# Mutations in a minibinder against a DUF86 protein

The target, a DUF86 domain-containing protein from Comamonadaceae: MHLSEHAQNALLALDLARKEAVHFQYSHSTLFALSIDLQWVESLAQRPELAEKVEAFVSRFGRLQDHLGEKLIPRYAQLVGEQHRTQIDVLNFAERAGILCSADDFLAARKLRNVLVHEYMQDTQSFLEGLQLAQVASQMLFDVIKNTESELQRLGVLPCA

The starting binder, 89 residues long: MSSSDSAERLFELLLLAIRLAVRVDKGDPDGRRALRQAFKNLIRALEDFMERLDDDDDDDDDNEEEIEALRAAFRRFMEALRRASEANQ

Backbone model:
Amino acid sequence: MHLSEHAQNALLALDLARKEAVHFQYSHSTLFALSIDLQWVESLAQRPELAEKVEAFVSRFGRLQDHLGEKLIPRYAQLVGEQHRTQIDVLNFAERAGILCSADDFLAARKLRNVLVHEYMQDTQSFLEGLQLAQVASQMLFDVIKNTESELQRLGVLPCA
Amino acid sequence: MSSSDSAERLFELLLLAIRLAVRVDKGDPDGRRALRQAFKNLIRALEDFMERLDDDDDDDDDNEEEIEALRAAFRRFMEALRRASEANQ
């Protein structure tokens, strides 16, 4: 099959998202296998190996989220002939297309990344709350990848598994 | 960071947690029941907090017990949400 430029761009964004998701899944799985409470978060200042694990999770959460919102979703929209000038508009389209369950929830999860970055080593209660919530919100990011795969398969751009 | 920023951040996180909880699919009945109970407890803690604000005689520092109870209920809600979400996997 000869692929259009837009299809090639969408597939490249999907490939990178899959690769980032593998590393993010590792951080998610290994971090949250630990029992994390307020005392655990407070101890991070004296436990650099755990601090590195937390920092990797936060970095990978934000990187994957940025890639999905700034590359994957907009390139899918471009592929199907939707040209949007704002991120809010493209996310609303993605919701209508079934890529996102909720555009508002995706945007709220971006604020969550900012909470994690800002509160790390600052406000341990807020950081713990943000971390616990990011654990749950991570499923939304994995779902975006899966839903985009399904759409590219439906369009004949990506082979069916 | 001011105390109003800290309270605003708590409510932003609480709102996101409720949004995620609404989307939990059918699955483990025990997980769903626990999430519902944790939500009821969170709402009661929020009501107690709001009632304290209405009953305030300008001794605002006395609502610390209610804010602590709200944060504890929120953490329990997040734990129930985590468990219910994992059961859907």
């Amino acid at each position: 099959m000869h692929l259009s430029e837009h299809a090639q761009n969408a597939l490249l964004a999907l490939d990178l998202a899959r690769k980032e998701a593998v590393h993010f899944q590792y951080s998610h799985s290994t971090l949250f296998a630990l029992s994390i409470d307020l005392q655990w978060v407070e101890s991070l200042a004296q436990r650099p190996e755990l601090a590195e694990k937390v920092e990797a999770f936060v970095s990978r959460f934000g990187r994957l989220q940025d890639h999905l919102g700034e590359k994957l979703i907009p390139r899918y929209a471009q592929l199907v002939g939707e040209q949007h000038r704002t991120q809010i508009d493209v996310l609303n389209f993605a919701e209508r297309a079934g890529i996102l369950c909720s555009a508002d929830d995706f945007l709220a999860a971006r604020k969550l990344r900012n909470v994690l970055v800002h509160e790390y080593m600052q406000d341990t209660q807020s950081f713990l709350e943000g971390l616990q919530l990011a654990q749950v919100a991570s499923q939304m990011l994995f779902d975006v990848i899966k839903n985009t795969e399904s759409e590219l398969q439906r369009l004949g751009v990506l082979p069916c598994a | 960071m001011s105390s109003s920023d800290s309270a605003e951040r708590l409510f932003e996180l609480l709102l996101l947690a409720i949004r995620l909880a609404v989307r939990v699919d059918k699955g483990d009945p025990d997980g769903r029941r626990a999430l519902r109970q944790a939500f009821k407890n969170l709402i009661r803690a929020l009501e107690d907090f709001m009632e304290r604000l209405d009953d305030d005689d300008d001794d605002d520092d006395d609502n610390e017990e209610e804010i602590e109870a709200l944060r504890a209920a929120f953490r329990r809600f997040m734990e129930a949400l985590r468990r219910a979400s994992e059961a859907n996997q």

The site was a mostly helical surface running from C101 to Q139 of the target. Its hydrophobic residues included A108, L112, V115, L133, V136 and A137, and its acidic ones D104, D105, E119 and E129. The starting binder met it with helices 1 and 3, placing L13, L16, L20, F74, M78 and L81 against the surface and pairing arginines with D105, E119 and E129. All structures and outcomes here were computed rather than measured, and remain unverified.

Each mutant was compared with its parent, the best design up to that point. Residues numbered above 100 belong to the target, and the rest to the binder unless stated otherwise.

## M78V

The predicted outcome of M78V for engagement of the target was an improvement. On helix 3, the methionine had rested against E129 and Q132, whereas the valine met Q132 and L133. S85 gained a contact with V136, although L13 lost E129, and L16 and L20 lost L133. A compact hydrophobic side chain may have let helix 3 settle more closely against the target. This mutant became the parent.

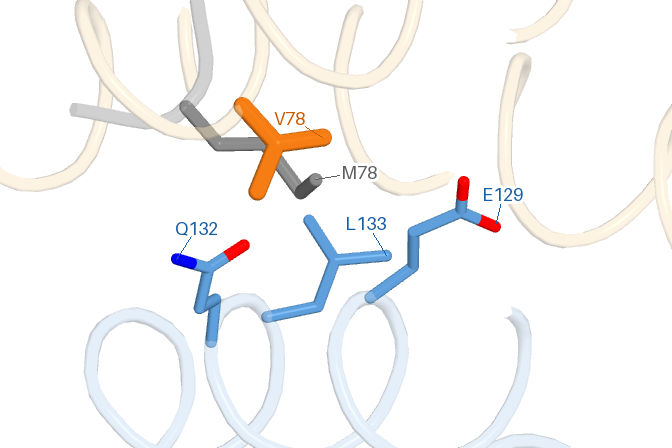
M78V beside target residues E129, Q132 and L133, with the old side chain in gray, the new one in orange and the target's residues in blue. Here and below, any dashes link polar atoms that lie close in one sampled model; the description keeps to bonds found in a majority of the models.

## L20M, R23L and F74A

My read on L20M, R23L and F74A was a probable large loss in affinity. The mutant could not be placed reliably on the target. In the parent, L20 had covered V136 and A137, R23 had touched C101 and formed a salt bridge with D105, and F74 had lain against E129. A charge and an aromatic ring were removed together while a branched side chain became more flexible, so no single mutation could be blamed.

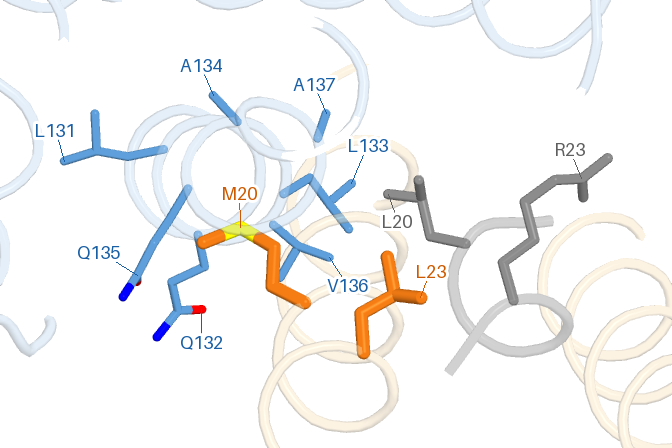
L20M and R23L, laid onto the parent's pose, near target residues L133, V136 and A137.

## M1Q

The predicted effect of M1Q on binding was unfavorable. Neither residue made a steady contact from the binder's N-terminus, and the only difference at the interface was new packing between R71 and Q125. The contacts did not explain the loss, and the methionine stayed.

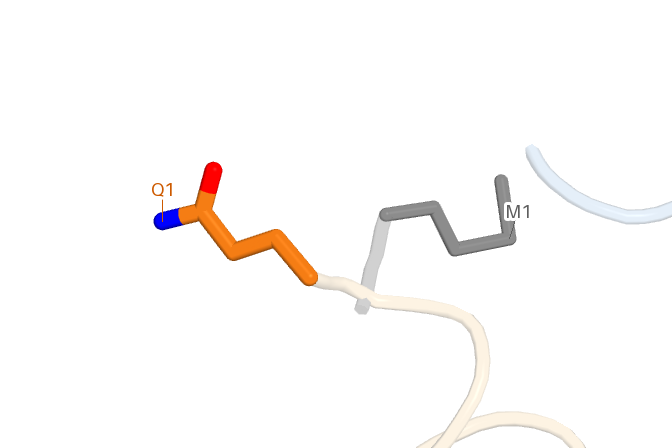
M1Q, with the parent laid onto the mutant's pose and no target residue close enough to be drawn.

## L16A, L20M and R71Y

For L16A, L20M and R71Y, the modelled outcome was a large loss of engagement. No dependable binding pose emerged. L16 had packed against A108 and L112, L20 against V136 and A137, and R71 had paired with E129. Alanine offers much less hydrophobic surface than leucine, and tyrosine cannot form a salt bridge, so either could have contributed. L20M had now appeared in two rejected mutants, but never alone.

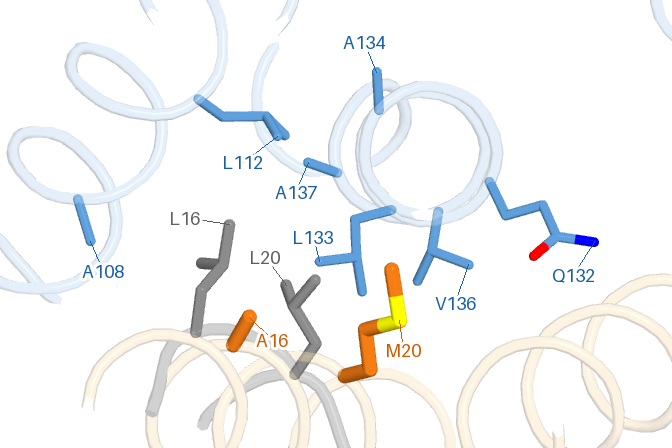
L20M and L16A, laid onto the parent's pose, near target residues A108, L112, L133, V136 and A137.

## F74L

I read F74L as a likely large drop in affinity. The phenylalanine on helix 3 had packed against E129, which the leucine only grazed. L20 regained L133, while R9 lost V115. Glutamate has a nonpolar stem beneath its charge, and the broad ring probably covered it in a way leucine could not. The ring may also have supported the binder's own helix packing. F74 was retained.

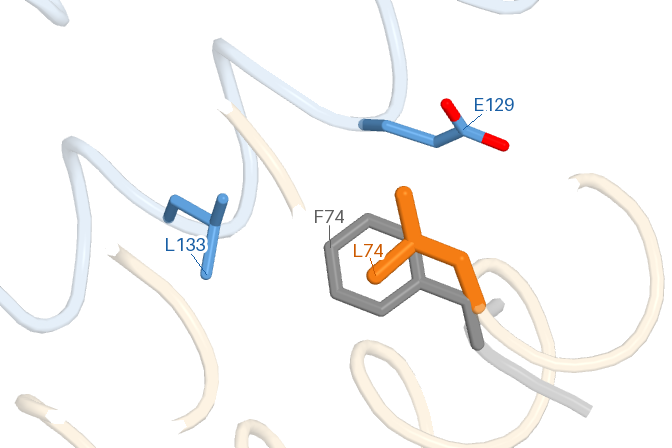
F74L beside target residues E129 and L133.

## R19Y

R19Y had an unfavorable effect on computed binding. From helix 1, the arginine had both packed against D105 and formed a salt bridge with it. The tyrosine hardly reached that residue, and R9 again lost V115. The likely cost was the removal of a positive charge facing the acidic pair D104 and D105, so R19 was kept.

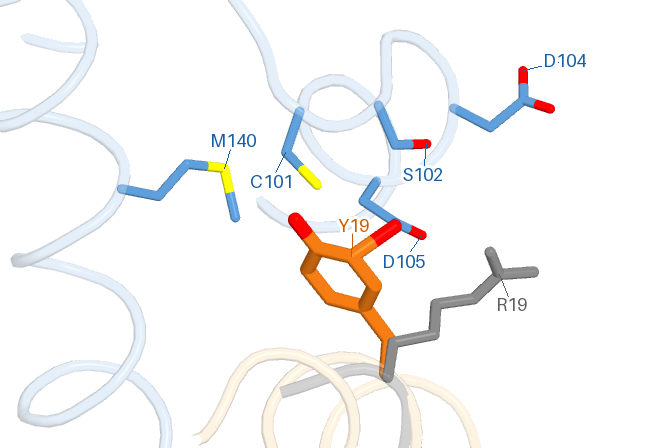
R19Y near target residues C101, S102, D104 and D105.

## A17M, R23Q and S85L

The outcome predicted for A17M, R23Q and S85L was much poorer engagement. The mutant's position on the target was uncertain. In the parent, the small A17 and S85 had touched L133 and V136 respectively, and R23 had reached C101 and D105. Methionine may have been too large for the space against L133, and glutamine lacked the charge to pair with D105, but the three effects could not be separated.

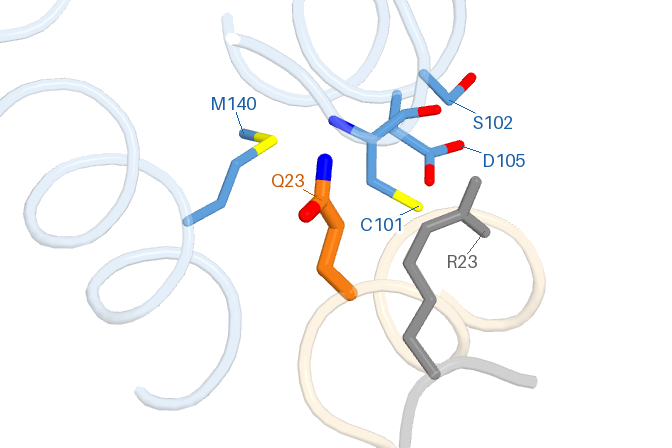
R23Q near target residues C101, S102, D105 and M140.

## R19H, F74A and V78L

My reading of R19H, F74A and V78L was that affinity probably fell sharply. Again there was no trustworthy pose. Histidine, shorter and mostly neutral, replaced the arginine paired with D105. Alanine removed the ring over E129, and leucine added bulk where V78 had met Q132 and L133. The earlier single mutants made positions 19 and 74 plausible causes, and left the effect of V78L open.

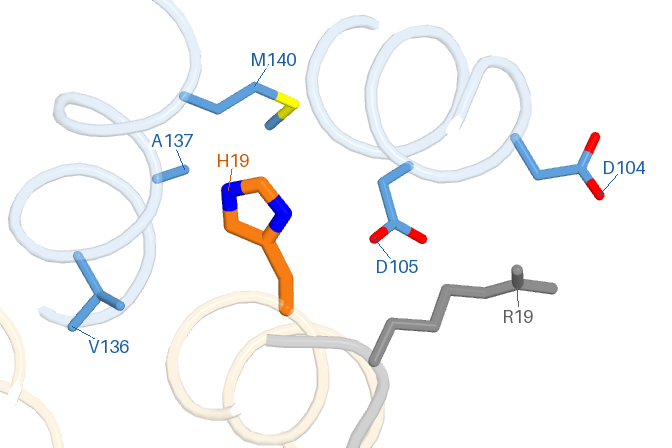
R19H, laid onto the parent's pose, near target residues D104, D105 and M140.

## R9T, A69R and R82V

Together, R9T, A69R and R82V had a favorable predicted effect on binding. R9 had touched V115 and formed a salt bridge with E119, whereas the threonine packed against E119 and hydrogen-bonded to it. On helix 3, V82 met Q132 where the arginine had met Q135. Position 69 made no steady contact in either form.

Elsewhere, L16 and L20 recovered L133, and R71 packed against Q125. Shortening two long side chains near the ends of the interface may have let its hydrophobic middle close up, though the credit could not be divided. All three mutations were carried forward.

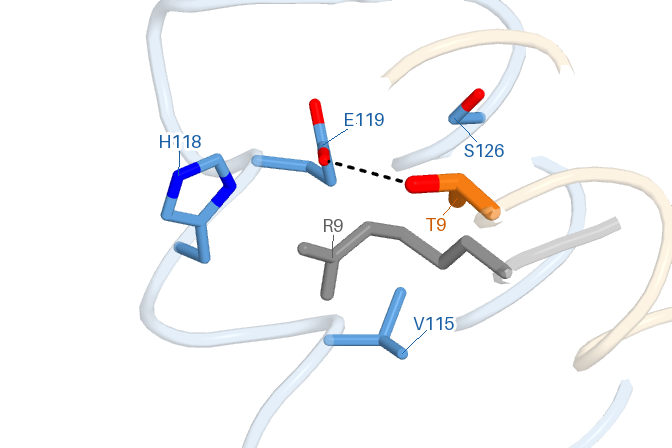
R9T near target residues V115, H118, E119 and S126.

## L16I

The modelled outcome of L16I was better engagement of the target. The leucine had touched A108, L112 and L133, while the isoleucine lay against K111 and L112. One turn along helix 1, R19 shifted its packing from D105 to D104 and gained a salt bridge there. Isoleucine is as hydrophobic as leucine but branches closer to the backbone, and that shape apparently suited L112 and the nonpolar stem of K111. This mutant became the parent.

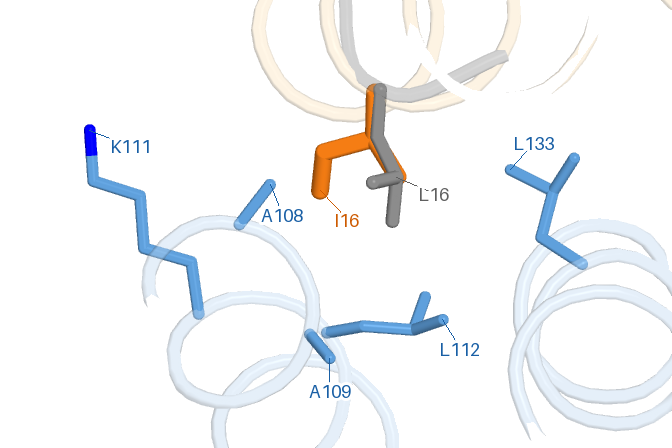
L16I among target residues A108, K111, L112 and L133.

## A17R

I took A17R to be a probable severe loss of affinity. The alanine had sat directly against L133, and with arginine there the complex had no reliable pose. A long, charged side chain probably could not fit against this hydrophobic residue, even with E129 nearby. The result also fitted the suspicion that A17M had caused crowding. A17 stayed.

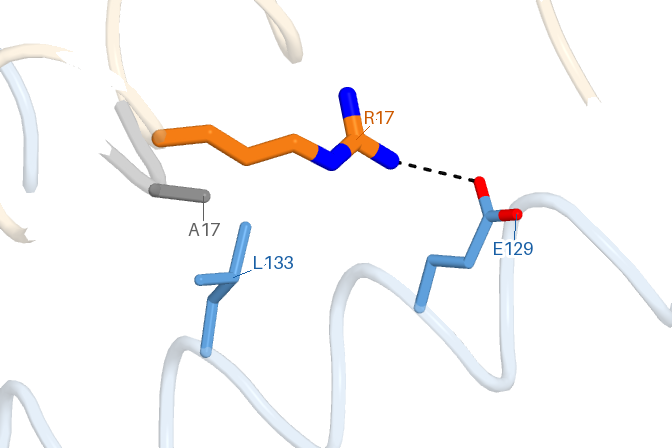
A17R beside target residues E129 and L133.

## D28T, Q37D and R75L

The net effect of D28T, Q37D and R75L on predicted binding was about nil. Positions 28, in a loop, and 37, on helix 2, made no steady contact before or after. L75 packed against Q125 and E129, which the arginine had only brushed. R71 exchanged its salt bridge with E129 for one with D123 and gained a backbone hydrogen bond with Q125. V78 gained E129, while L81 lost V136. These shifts may have offset one another, and the parent was kept.

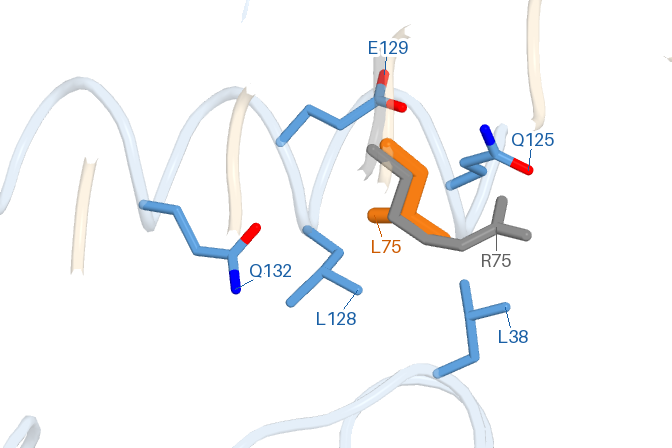
R75L near target residues Q125, L128, E129 and Q132.

## D5L, E12S and R23L

The computed outcome of D5L, E12S and R23L was a loss of engagement. L5 came just within reach of D123, and S12 gave up the glutamate's faint contacts with K111 and V115. L23 packed against C101 and D105 but could not form the arginine's salt bridge. That missing charge was the most plausible cause, although it was not isolated. None of the three was kept.

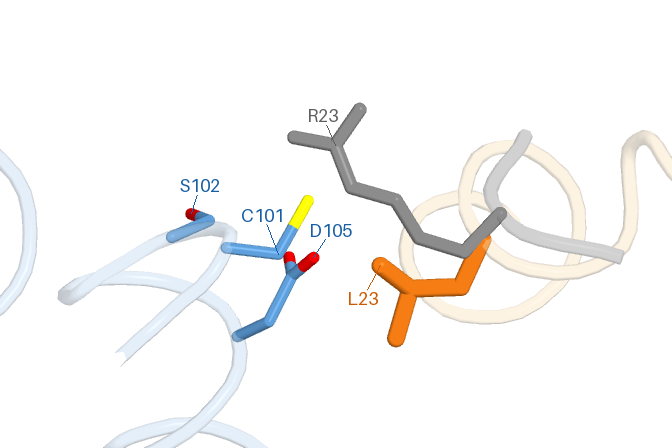
R23L beside target residues C101, S102 and D105.

## R23K, L81I and S85F

My read on R23K, L81I and S85F was a probable gain in affinity. K23 let go of C101 but preserved the salt bridge with D105, and I81 met V136 as the leucine had. Where the serine had touched only V136, F85 spread across V136 and Q139. V78 gained E129, while L13 lost L133 and R19 lost its salt bridge with D104.

The added aromatic surface near the end of helix 3 was an appealing explanation, but the mutations were only tested together. All three entered the new parent.

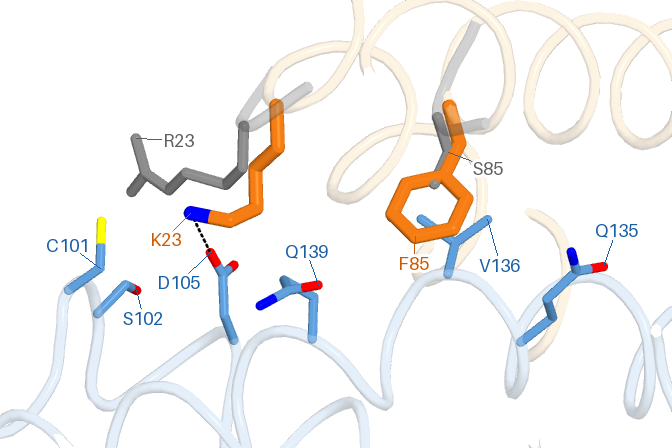
R23K and S85F near target residues C101, D105, Q135, V136 and Q139.

## I16L, K23N and R75H

The expected effect of I16L, K23N and R75H on binding was unfavorable. Restoring leucine at 16 traded K111 for A108, and the short, neutral N23 lost hold of D105. H75, like the arginine, only skimmed the target around Q125 and E129. R19 regained packing on D105, but L13 lost S126 and R71 no longer packed against Q125. Undoing L16I and removing the charge at 23 probably both contributed, and the parent stood.

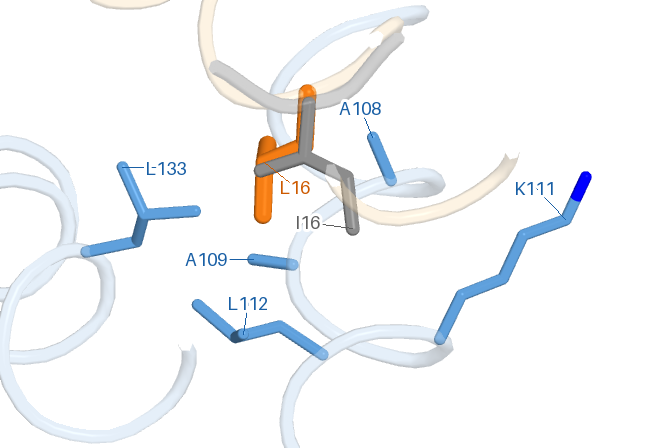
I16L among target residues A108, K111, L112 and L133.

## E12V, K23R and D56G

For E12V, K23R and D56G, predicted engagement was essentially unchanged. V12 stayed at the fringe, near K111 and V115, and loop position 56 still made no steady contact. R23 paired with D105 just as the lysine had. R19 added a salt bridge with D104 and packing against D105, without evident benefit. Either basic residue seemed to serve at 23, and the parent was retained.

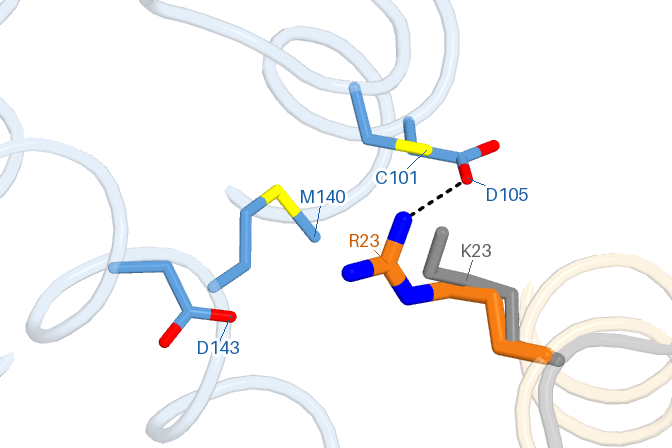
K23R near target residues C101, D105, M140 and D143.

## I16Q

I read I16Q as a likely steep fall in affinity. The isoleucine had packed against K111 and L112, and the glutamine mutant found no convincing pose. Burying a polar amide against L112 would cost hydrogen bonds to water with little in return, which probably explained the result. I16 was kept.

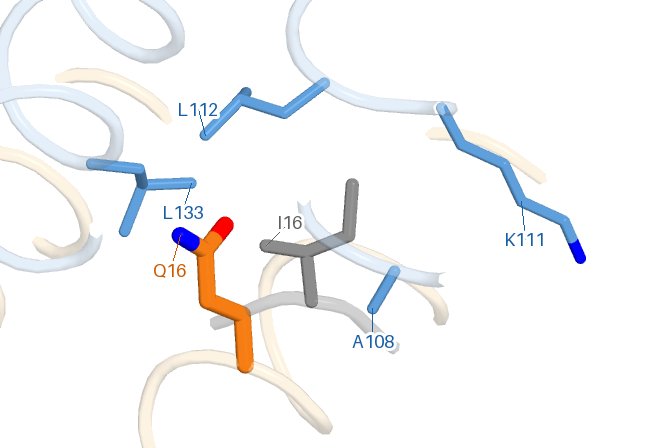
I16Q, laid onto the parent's pose, near target residues A108, K111, L112 and L133.

## F85Y

F85Y had no appreciable effect on modelled binding. The tyrosine preserved the ring's contacts with V136 and Q139 and added a hydrogen bond to Q139. At the edge of an interface, such a bond competes with water and may be worth little. The parent kept F85.

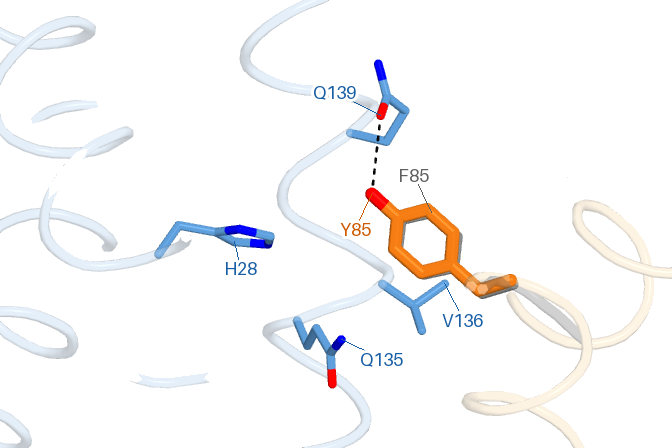
F85Y near target residues H28, Q135, V136 and Q139.

## The final design

The best design overall carried R9T, L16I, R23K, A69R, M78V, L81I, R82V and S85F. It was predicted to bind far better than the starting binder, with a confidently modelled interface.

Its sequence: MSSSDSAETLFELLLIAIRLAVKVDKGDPDGRRALRQAFKNLIRALEDFMERLDDDDDDDDDNEEEIERLRAAFRRFVEAIVRAFEANQ

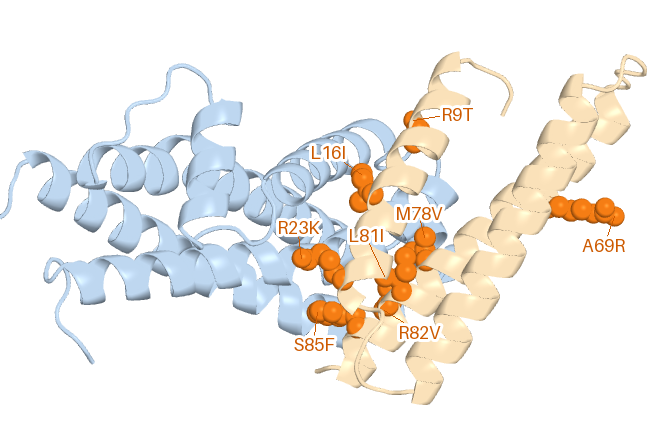
The whole final complex, with the target in pale blue, the binder in pale orange and the side chains that differ from the start as orange spheres.

## What this target wants from a binder

The predictions favored a closely fitted hydrophobic middle. On binder helix 1, this meant isoleucine at 16 against K111 and L112, a small alanine at 17 against L133, and L20 across L133, V136 and A137, with L13 meeting V115 and S126. On helix 3, it meant phenylalanine at 74 over E129 and a compact valine at 78 against E129, Q132 and L133. I81, V82 and an aromatic ring at 85 extended the packing over Q132, V136 and Q139, although they entered the design only in combinations.

Around that middle, the predictions favored positive charges facing the target's acids: arginine at binder position 19 and lysine or arginine at 23 for D105. R71 paired with E129 in the final design but was never tested alone. At E119, a hydrogen bond from T9 appeared sufficient.

The mutations to avoid, on these predictions, were those that put a polar residue at 16, added bulk or charge at 17, shrank the ring at 74, or removed the positive charge at 19 or 23. Methionine at 20 remained suspect, and extra contacts at the rim, as from L75 or Y85, brought no clear predicted gain.